Ribosome-binding factor A from Nitratiruptoraceae presented a chemically mixed site: a helix with leucine, isoleucine and phenylalanine side chains set among glutamines, lysines and glutamates, beside strands bearing further charges. A binder had to cover the nonpolar groups while leaving their polar neighbours either water or a suitable partner.

Target sequence: MKPSEIKRKRQASLLRELISEAVGQLDDERLHGITVTEVDVKKGGYDADVYIDKSFYSPEEQKEILKALKKAAPLLQSYCLEMSGWFKCPKFHFKFDELLDQQKKIEDLFAKIKEEK

Starting minibinder: SSFIKEFMQIAKRWYKRFEELIDDEEIMKDFRKEYNENLREFKEAMESGEISEEEEERILRELYRVFRNALEKYLEKLKKR

Predicted structure:
């Protein structure tokens, strides 16, 4: 694994924890119950996709939660920067975790492993 | 439901491919433990008479995460060789 990939995976792991803590402290109580399922830090480290468990939310509630998270994203980013001590923290792009997206990721992993062997 | 059956058939095919592809005993041991725990949880939910669509989807997402985590760990080990 490339050193940059290792770094991004470490960042993703910490961000998952920090974002989970931070949303519980926001004034918007709708966000207190969300579960972050995955953080994917993109190449360069300037952007990260943050996946939310969609269980227990109607489509309308999902829209409201994404809107609230988008509004809170700069505050969450500032919190993670402060708590991590990093020089920079990625910008957060919130989305709900979809089974079809997970299926595609798994098929891609099978293909990558086959190529590496 | 019928769509959960379809996803479970896909997972069974992935299990077979996983066993054929992964030659790391520790990864296989951990994977089998987690897979069987998720499968048991699913069977127990179905036997209770009714699970919500939300609970079905949650169980499937956890099962898919089990596959992803094991495959990512194995791919990481392969790239180190």
């Amino acid at each position: 694994m490339k050193p940059s990939e290792i770094k991004r995976k470490r960042q993703a792991s910490l961000l998952r924890e920090l974002i989970s803590e931070a949303v519980g402290q926001l004034d918007d109580e709708r966000l207190h119950g969300i579960t972050v399922t995955e953080v994917d830090v993109k190449k360069g480290g300037y952007d990260a996709d943050v996946y939310i468990d969609k269980s227990f939310y109607s489509p309308e509630e999902q829209k409201e939660i994404l809107k609230a998270l988008k509004k809170a994203a700069p505050l969450l980013q500032s919190y993670c920067l402060e708590m991590s001590g990093w020089f920079k923290c990625p910008k957060f792009h919130f989305k709900f975790d979809e089974l079809l997206d997970q299926q595609k990721k798994i098929e891609d992993l099978f293909a990558k492993i086959k190529e590496e062997k | 439901s019928s769509f959960i059956k379809e996803f479970m058939q896909i997972a069974k095919r992935w299990y077979k491919r996983f066993e054929e592809l992964i030659d790391d005993e520790e990864i296989m041991k951990d994977f089998r433990k987690e897979y069987n725990e998720n499968l048991r949880e699913f069977k127990e939910a179905m036997e209770s008479g009714e699970i919500s669509e939300e609970e079905e989807e949650r169980i499937l997402r956890e099962l898919y995460r089990v596959f992803r985590n094991a495959l990512e760990k194995y791919l990481e080990k392969l790239k180190k060789r």

All structures here were modelled, and every outcome is a prediction drawn from the computed interface rather than a measurement. The 81-residue binder met the target through its first and third helices. Residue numbers above 81 therefore belong to the target, and lower ones belong to the binder unless marked otherwise. Each variant was built on and compared with the working design, the best found up to that point.

## Variant 1

S2->F + I10->L, both in helix 1, was predicted to be tolerated. Position 2 found no lasting partner as serine or phenylalanine. L10 rested against target Q103, which isoleucine had only grazed, but the closer fit brought no evident benefit, and the starting design was kept.

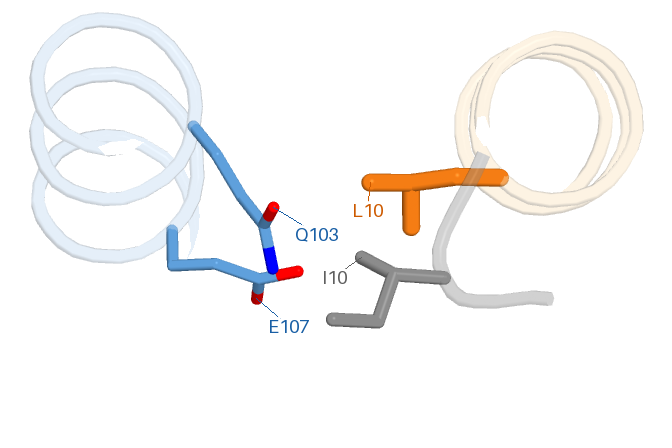
I10->L beside target Q103 and E107, with the old side chain gray, the new one orange and target residues blue. Dashes in these pictures mark polar contacts in a single prediction; only those that persist from model to model count as bonds in the text.

## Variant 2

The helix 1 swaps F7->V + W14->L left predicted binding about level and were not adopted. V7 lost phenylalanine's contact with target L99. W14 had covered Q103, I106, E107 and F110 and hydrogen-bonded to E107, whereas leucine reached only I106. Binder E54 gained a contact with target S55, but the contacts did not explain why losing two rings cost so little.

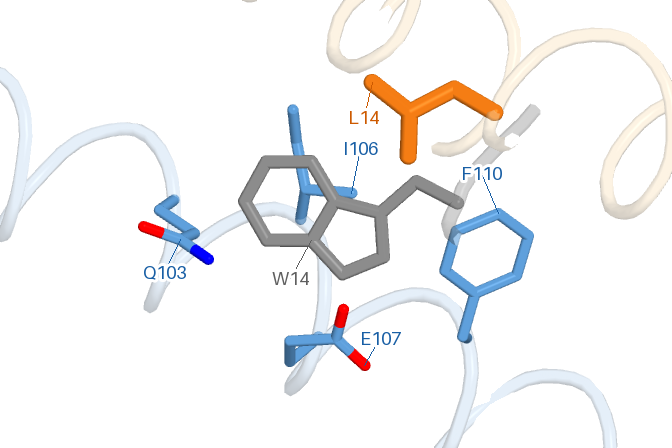
W14->L with target Q103, I106, E107 and F110.

## Variant 3

For R17->S + E76->R, the prediction was neutral. In helix 1, serine stayed against target F110 but gave up the salt bridge to E107, which also lost its hydrogen bond from W14. In helix 3, position 76 left target M1 and placed a positive charge near target K9. The bonds to E107 thus seemed dispensable here. Neither swap was retained.

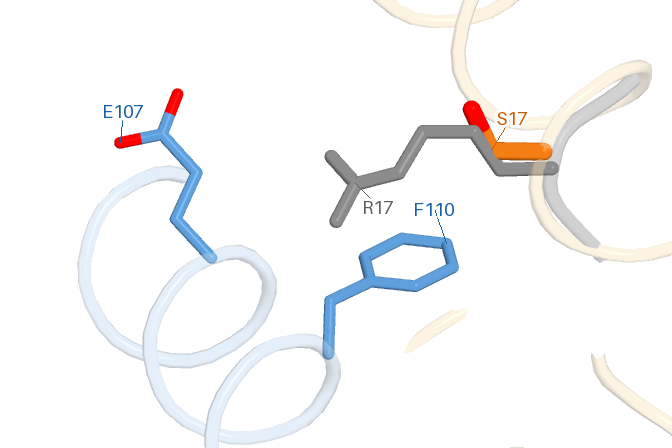
R17->S near target E107 and F110.

## Variant 4

F18->Q + L21->A was predicted to be damaging and was discarded. Both helix 1 positions still touched target F110, and the backbone hydrogen bond from position 21 to K117 survived, but alanine no longer reached I113. The binder shifted, separating F7 from target L99. Thinner nonpolar cover over F110 and I113 was a plausible cause, though neither swap was tested alone.

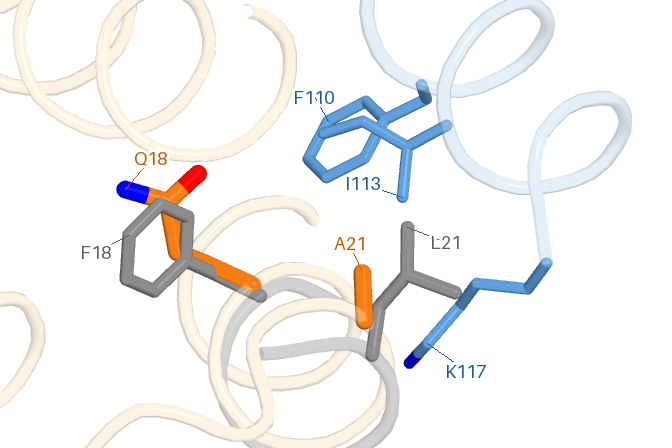
L21->A + F18->Q with target F110, I113 and K117, the old binder overlaid on the new pose.

## Variant 5

Together, F3->Y + R61->S + K79->R were predicted to be advantageous. Near the start of helix 1, F3 had lacked a stable partner; tyrosine lay against target E38, Y51 and L99 and hydrogen-bonded to D97. In helix 3, S61 exchanged arginine's contacts, including a salt bridge to target D53, for a hydrogen bond to Q102, while R79 formed a salt bridge with E116. The small serine may have made room for the tyrosine, but the credit could not be divided. All three entered the working design.

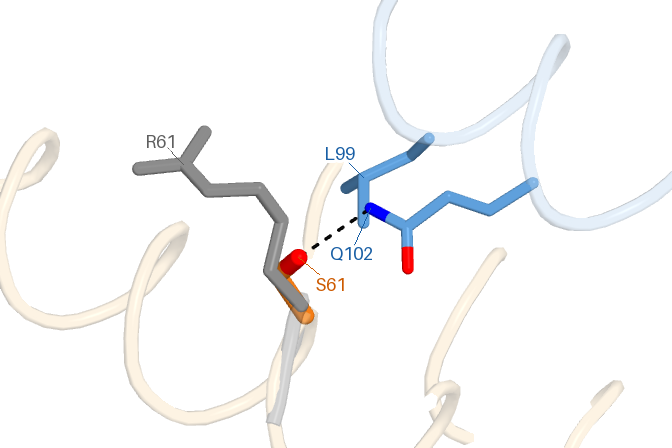
R61->S with target L99 and Q102, the old binder overlaid on the new pose.

## Variant 6

F7->A + R68->L came out as advantageous in the prediction, and both were carried forward. R68 in helix 3 had lost its salt bridge to target E38 in the previous step and was resting only on L109. Leucine instead met K105 and I106, possibly helping by removing a positive charge near the lysine. In helix 1, alanine merely brushed L99 and Q103, where F7 had by then covered L99, L100 and Q103.

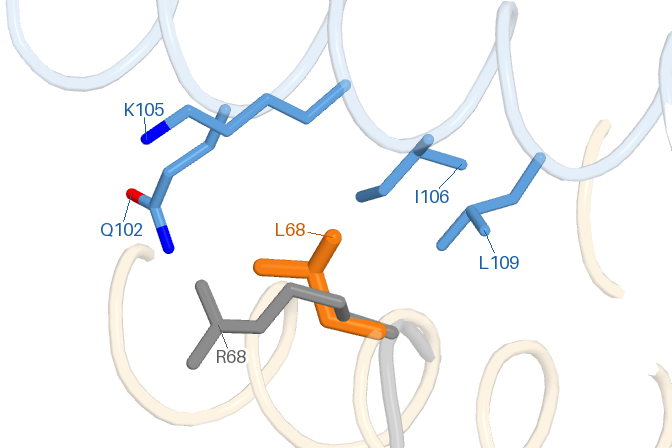
R68->L among target Q102, K105, I106 and L109.

## Variant 7

Y3->V + Y64->W + F67->W was predicted to be severely damaging. Valine kept none of Y3's contacts. In helix 3, W64 held target L99 and Q102 but lost I106 and Q103, including the hydrogen bond, while W67 added F110 to its I106 contact. Larger rings apparently could not make up for what the two tyrosines had supplied, and the variant was dropped.

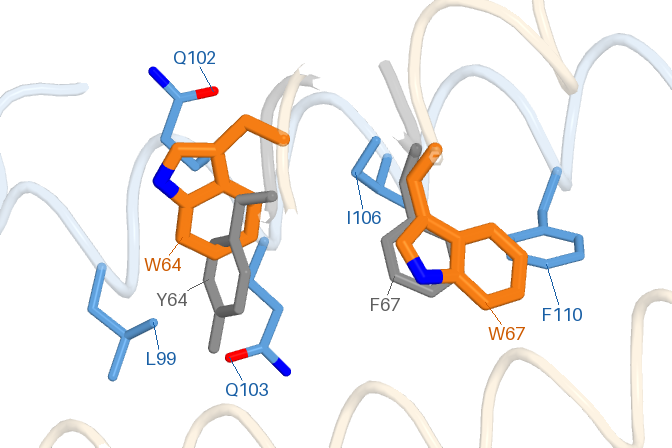
Y64->W + F67->W facing target L99, Q102, Q103, I106 and F110.

## Variant 8

With Y3->R + S61->N + Y64->L, the predicted effect was damaging, so the working design stood. R3 left target L99 but stayed on target E38 and Y51, forming salt bridges to that glutamate and D97. N61 kept the backbone hydrogen bond with Q102 and lost serine's other one. L64 touched only Q102, giving up L99, Q103 and I106; this shrunken footprint was a likely contributor.

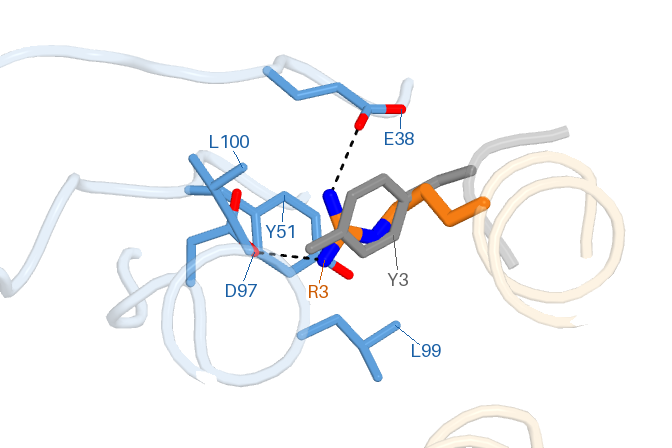
Y3->R beside target E38, Y51, D97 and L99.

## Variant 9

F18->Y + L68->D was predicted to be highly damaging and was rejected. F18 had touched target F110, and L68 had touched K105 and I106. The altered binder could not be placed reliably, leaving no new contacts to interpret. Burying aspartate beside I106 could be costly, and aspartate is a poor helix former, but the added hydroxyl at position 18 might also have mattered.

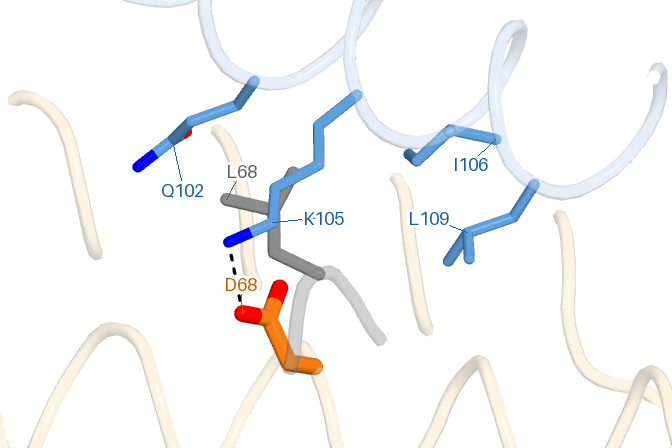
L68->D with target Q102, K105, I106 and L109.

## Variant 10

At the binder's N-terminus, S1->H + Y3->S gave a damaging prediction and was set aside. S1 had only skimmed target D40, whereas histidine touched and hydrogen-bonded to target E38. S3 lost the tyrosine's whole patch of target E38, Y51, D97 and L99. A hydroxyl on so short a side chain probably lacked the reach to serve there.

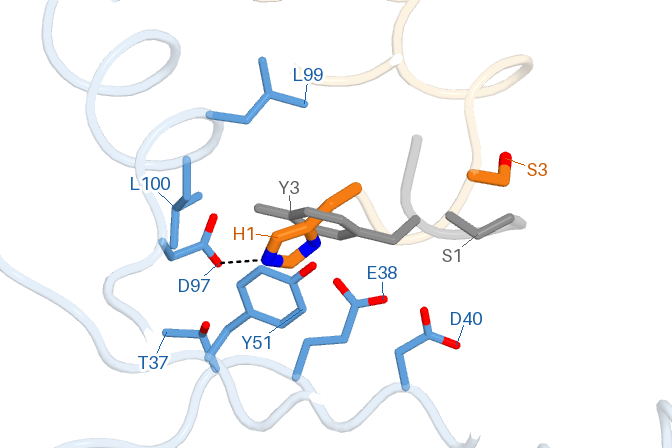
Y3->S + S1->H near target E38, D40, Y51, D97 and L99.

## Variant 11

The helix 3 pair L71->Y + L78->K was predicted to be severely damaging. L71 had sat against target L109, F110 and I113, and L78 against I113, E116 and K117. No dependable arrangement of the new complex emerged. Tyrosine may have crowded the nonpolar patch, or lysine may have been repelled by K117. Both leucines stayed.

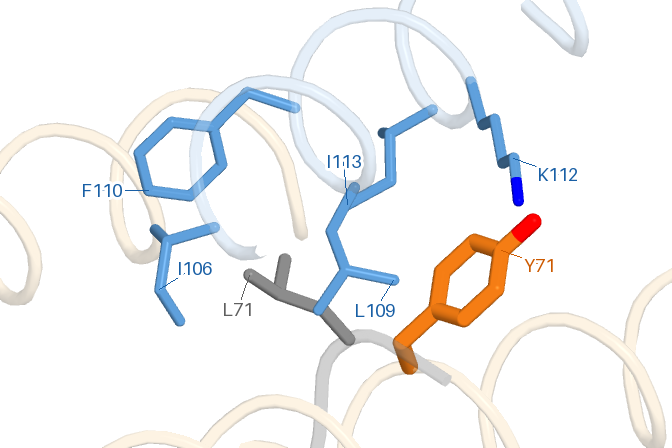
L71->Y with target I106, L109, F110 and I113.

## Variant 12

Y3->R + I10->L + L68->Q was tolerated in the model, though not adopted. R3 preserved contact with target E38, Y51 and L99 and formed salt bridges with that glutamate and D97. L10 settled onto Q103, while Q68 only grazed the surface that leucine had covered. Arginine thus looked a workable substitute at position 3, which suggested that variant 8 had suffered from its swaps at 61 or 64.

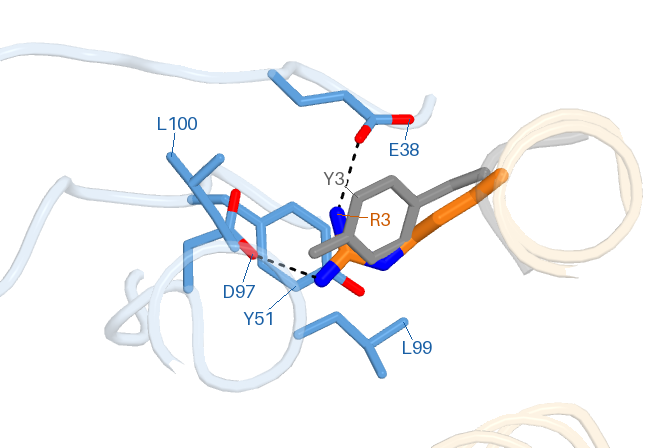
Y3->R among target E38, Y51, D97, L99 and L100.

## Variant 13

L21->F + E53->Q made little difference to predicted binding. F21 kept leucine's contacts and added target K114. In helix 3, Q53 gave up a salt bridge to target K42, escaped the like charges of target D40 and D49, and hydrogen-bonded to target D40 and Y51. Meanwhile, D23 lost its bridge to K117, and L78 left I113 and K117. Gains and losses may have cancelled; the working design was unchanged.

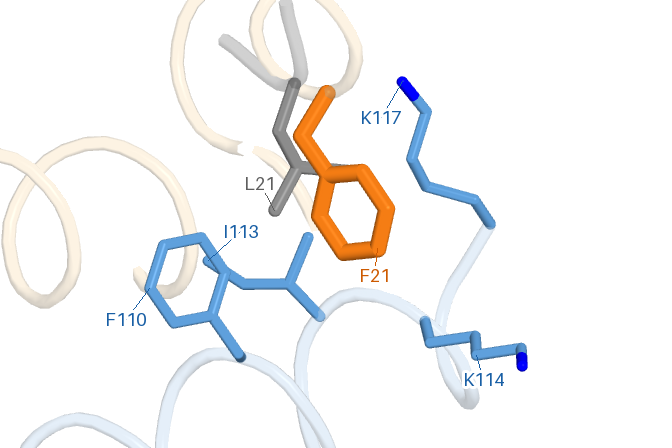
L21->F beside target F110, I113, K114 and K117.

## Variant 14

For Y64->E + R79->N, the prediction was strongly damaging, and neither swap was kept. E64 retained target Q102 and gained a salt bridge to K105, but abandoned L99, Q103 and I106. N79 lost the bridge to E116 and scarcely reached that residue. The new ion pair seemed poor compensation for the loss of both an aromatic surface and an existing bridge.

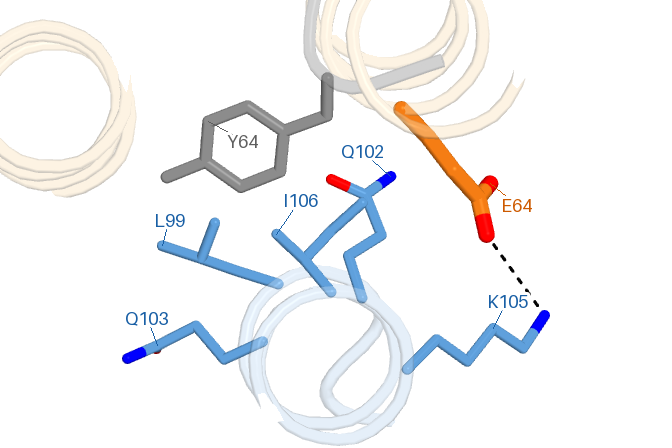
Y64->E with target L99, Q102, Q103, K105 and I106.

## Variant 15

R65->H + L75->Q, both in helix 3, was predicted to be tolerated. Histidine hydrogen-bonded to target Q102, which arginine had hardly touched. Q75 kept I113 but let go of K112 and E116. Position 75 appeared able to accept a neutral polar residue, at least alongside H65, but the pair was not carried forward.

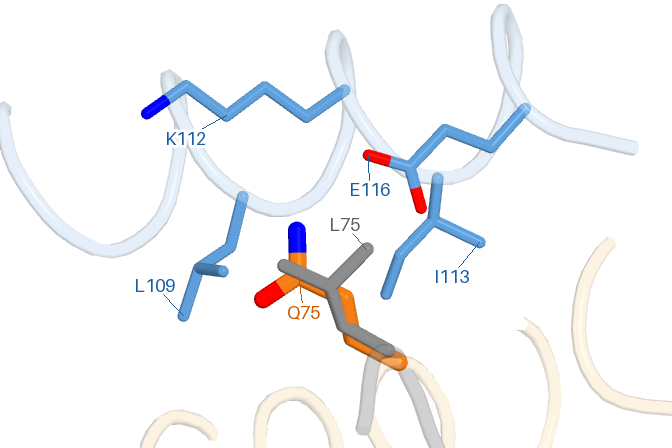
L75->Q near target L109, K112, I113 and E116.

## Variant 16

F18->V + Y64->L was computed to be very damaging and was discarded. V18 still met target F110. L64 touched Q102 and I106 but lost L99 and Q103, along with the hydrogen bond; elsewhere Y3 left target Y51. As in variant 8, leucine seemed unable to span the tyrosine's surface, although the smaller residue at 18 may have added to the cost.

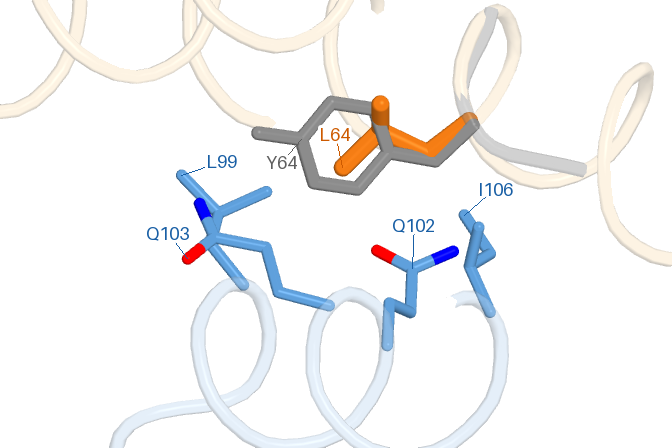
Y64->L facing target L99, Q102, Q103 and I106.

## Variant 17

W14->Y + E53->D was predicted to be advantageous, and both swaps joined the working design. Y14 kept tryptophan's contacts with target Q103, I106 and F110 and its hydrogen bond to E107, while adding packing against E107 and a hydrogen bond to the Q103 backbone. D53 preserved the bridge to target K42 and remained near target D40, but was no longer close to target D49. The extra bond, reduced repulsion or both could have helped.

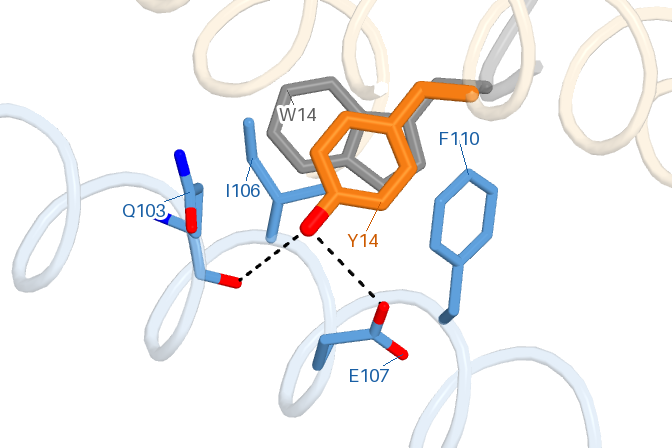
W14->Y with target Q103, I106, E107 and F110.

## Variant 18

D53->W + Y74->F drew a severely damaging prediction and was not retained. Tryptophan lost the salt bridge and made only glancing contact with target K42, D49 and K95. Farther along helix 3, F74 stayed on I113 but, lacking the hydroxyl, lost the hydrogen bond to K117. Removing polar links at both ends of the interface probably mattered, though their separate costs were unresolved.

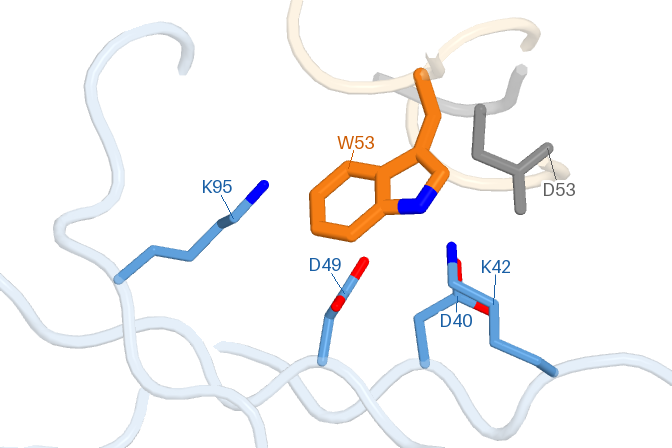
D53->W near target D40, K42, D49 and K95.

## The resulting design

Variant 17 was the best overall, with predicted binding far better than at the start. It carried F3->Y + F7->A + W14->Y + E53->D + R61->S + R68->L + K79->R.

Final sequence: SSYIKEAMQIAKRYYKRFEELIDDEEIMKDFRKEYNENLREFKEAMESGEISDEEEERILSELYRVFLNALEKYLEKLRKR

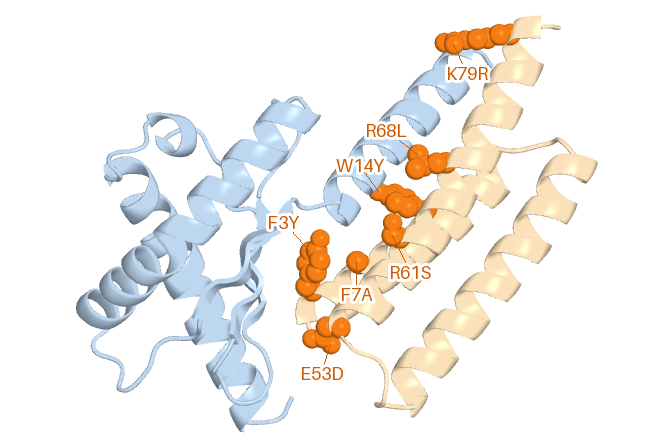
The final complex, with the target pale blue, the binder pale orange and side chains that differ from the start as orange spheres.

The predictions favored a nonpolar face along target L99, I106, L109, F110 and I113, supplied largely by binder L60, Y64, F67, L68, L71 and L78 in helix 3 and Y14 and L21 in helix 1. Tyrosine suited places where packing and hydrogen bonding were available together: positions 3, 14, 64 and 74. Every variant that replaced Y64 fared worse, although each carried other swaps too. Position 3 appeared to need a long side chain with a polar tip, tyrosine or arginine, to reach target E38, Y51 and D97.

Around that face, the favored design had a small hydrogen-bonding residue at 61 for target Q102, a short acid at 53 for target K42, and arginine at 79 for target E116. Positions 7, 10, 17, 65 and 75 appeared more forgiving, and 68 accepted glutamine.

With the caution that all swaps were tested in combination, the predictions argued against short side chains at 3, against tryptophan, leucine or glutamate at 64, and against thinning the nonpolar cover at 18 and 21. They also disfavored aspartate at 68, a bulky ring at 71 together with lysine at 78, and removing the polar links at 53 and 74 together.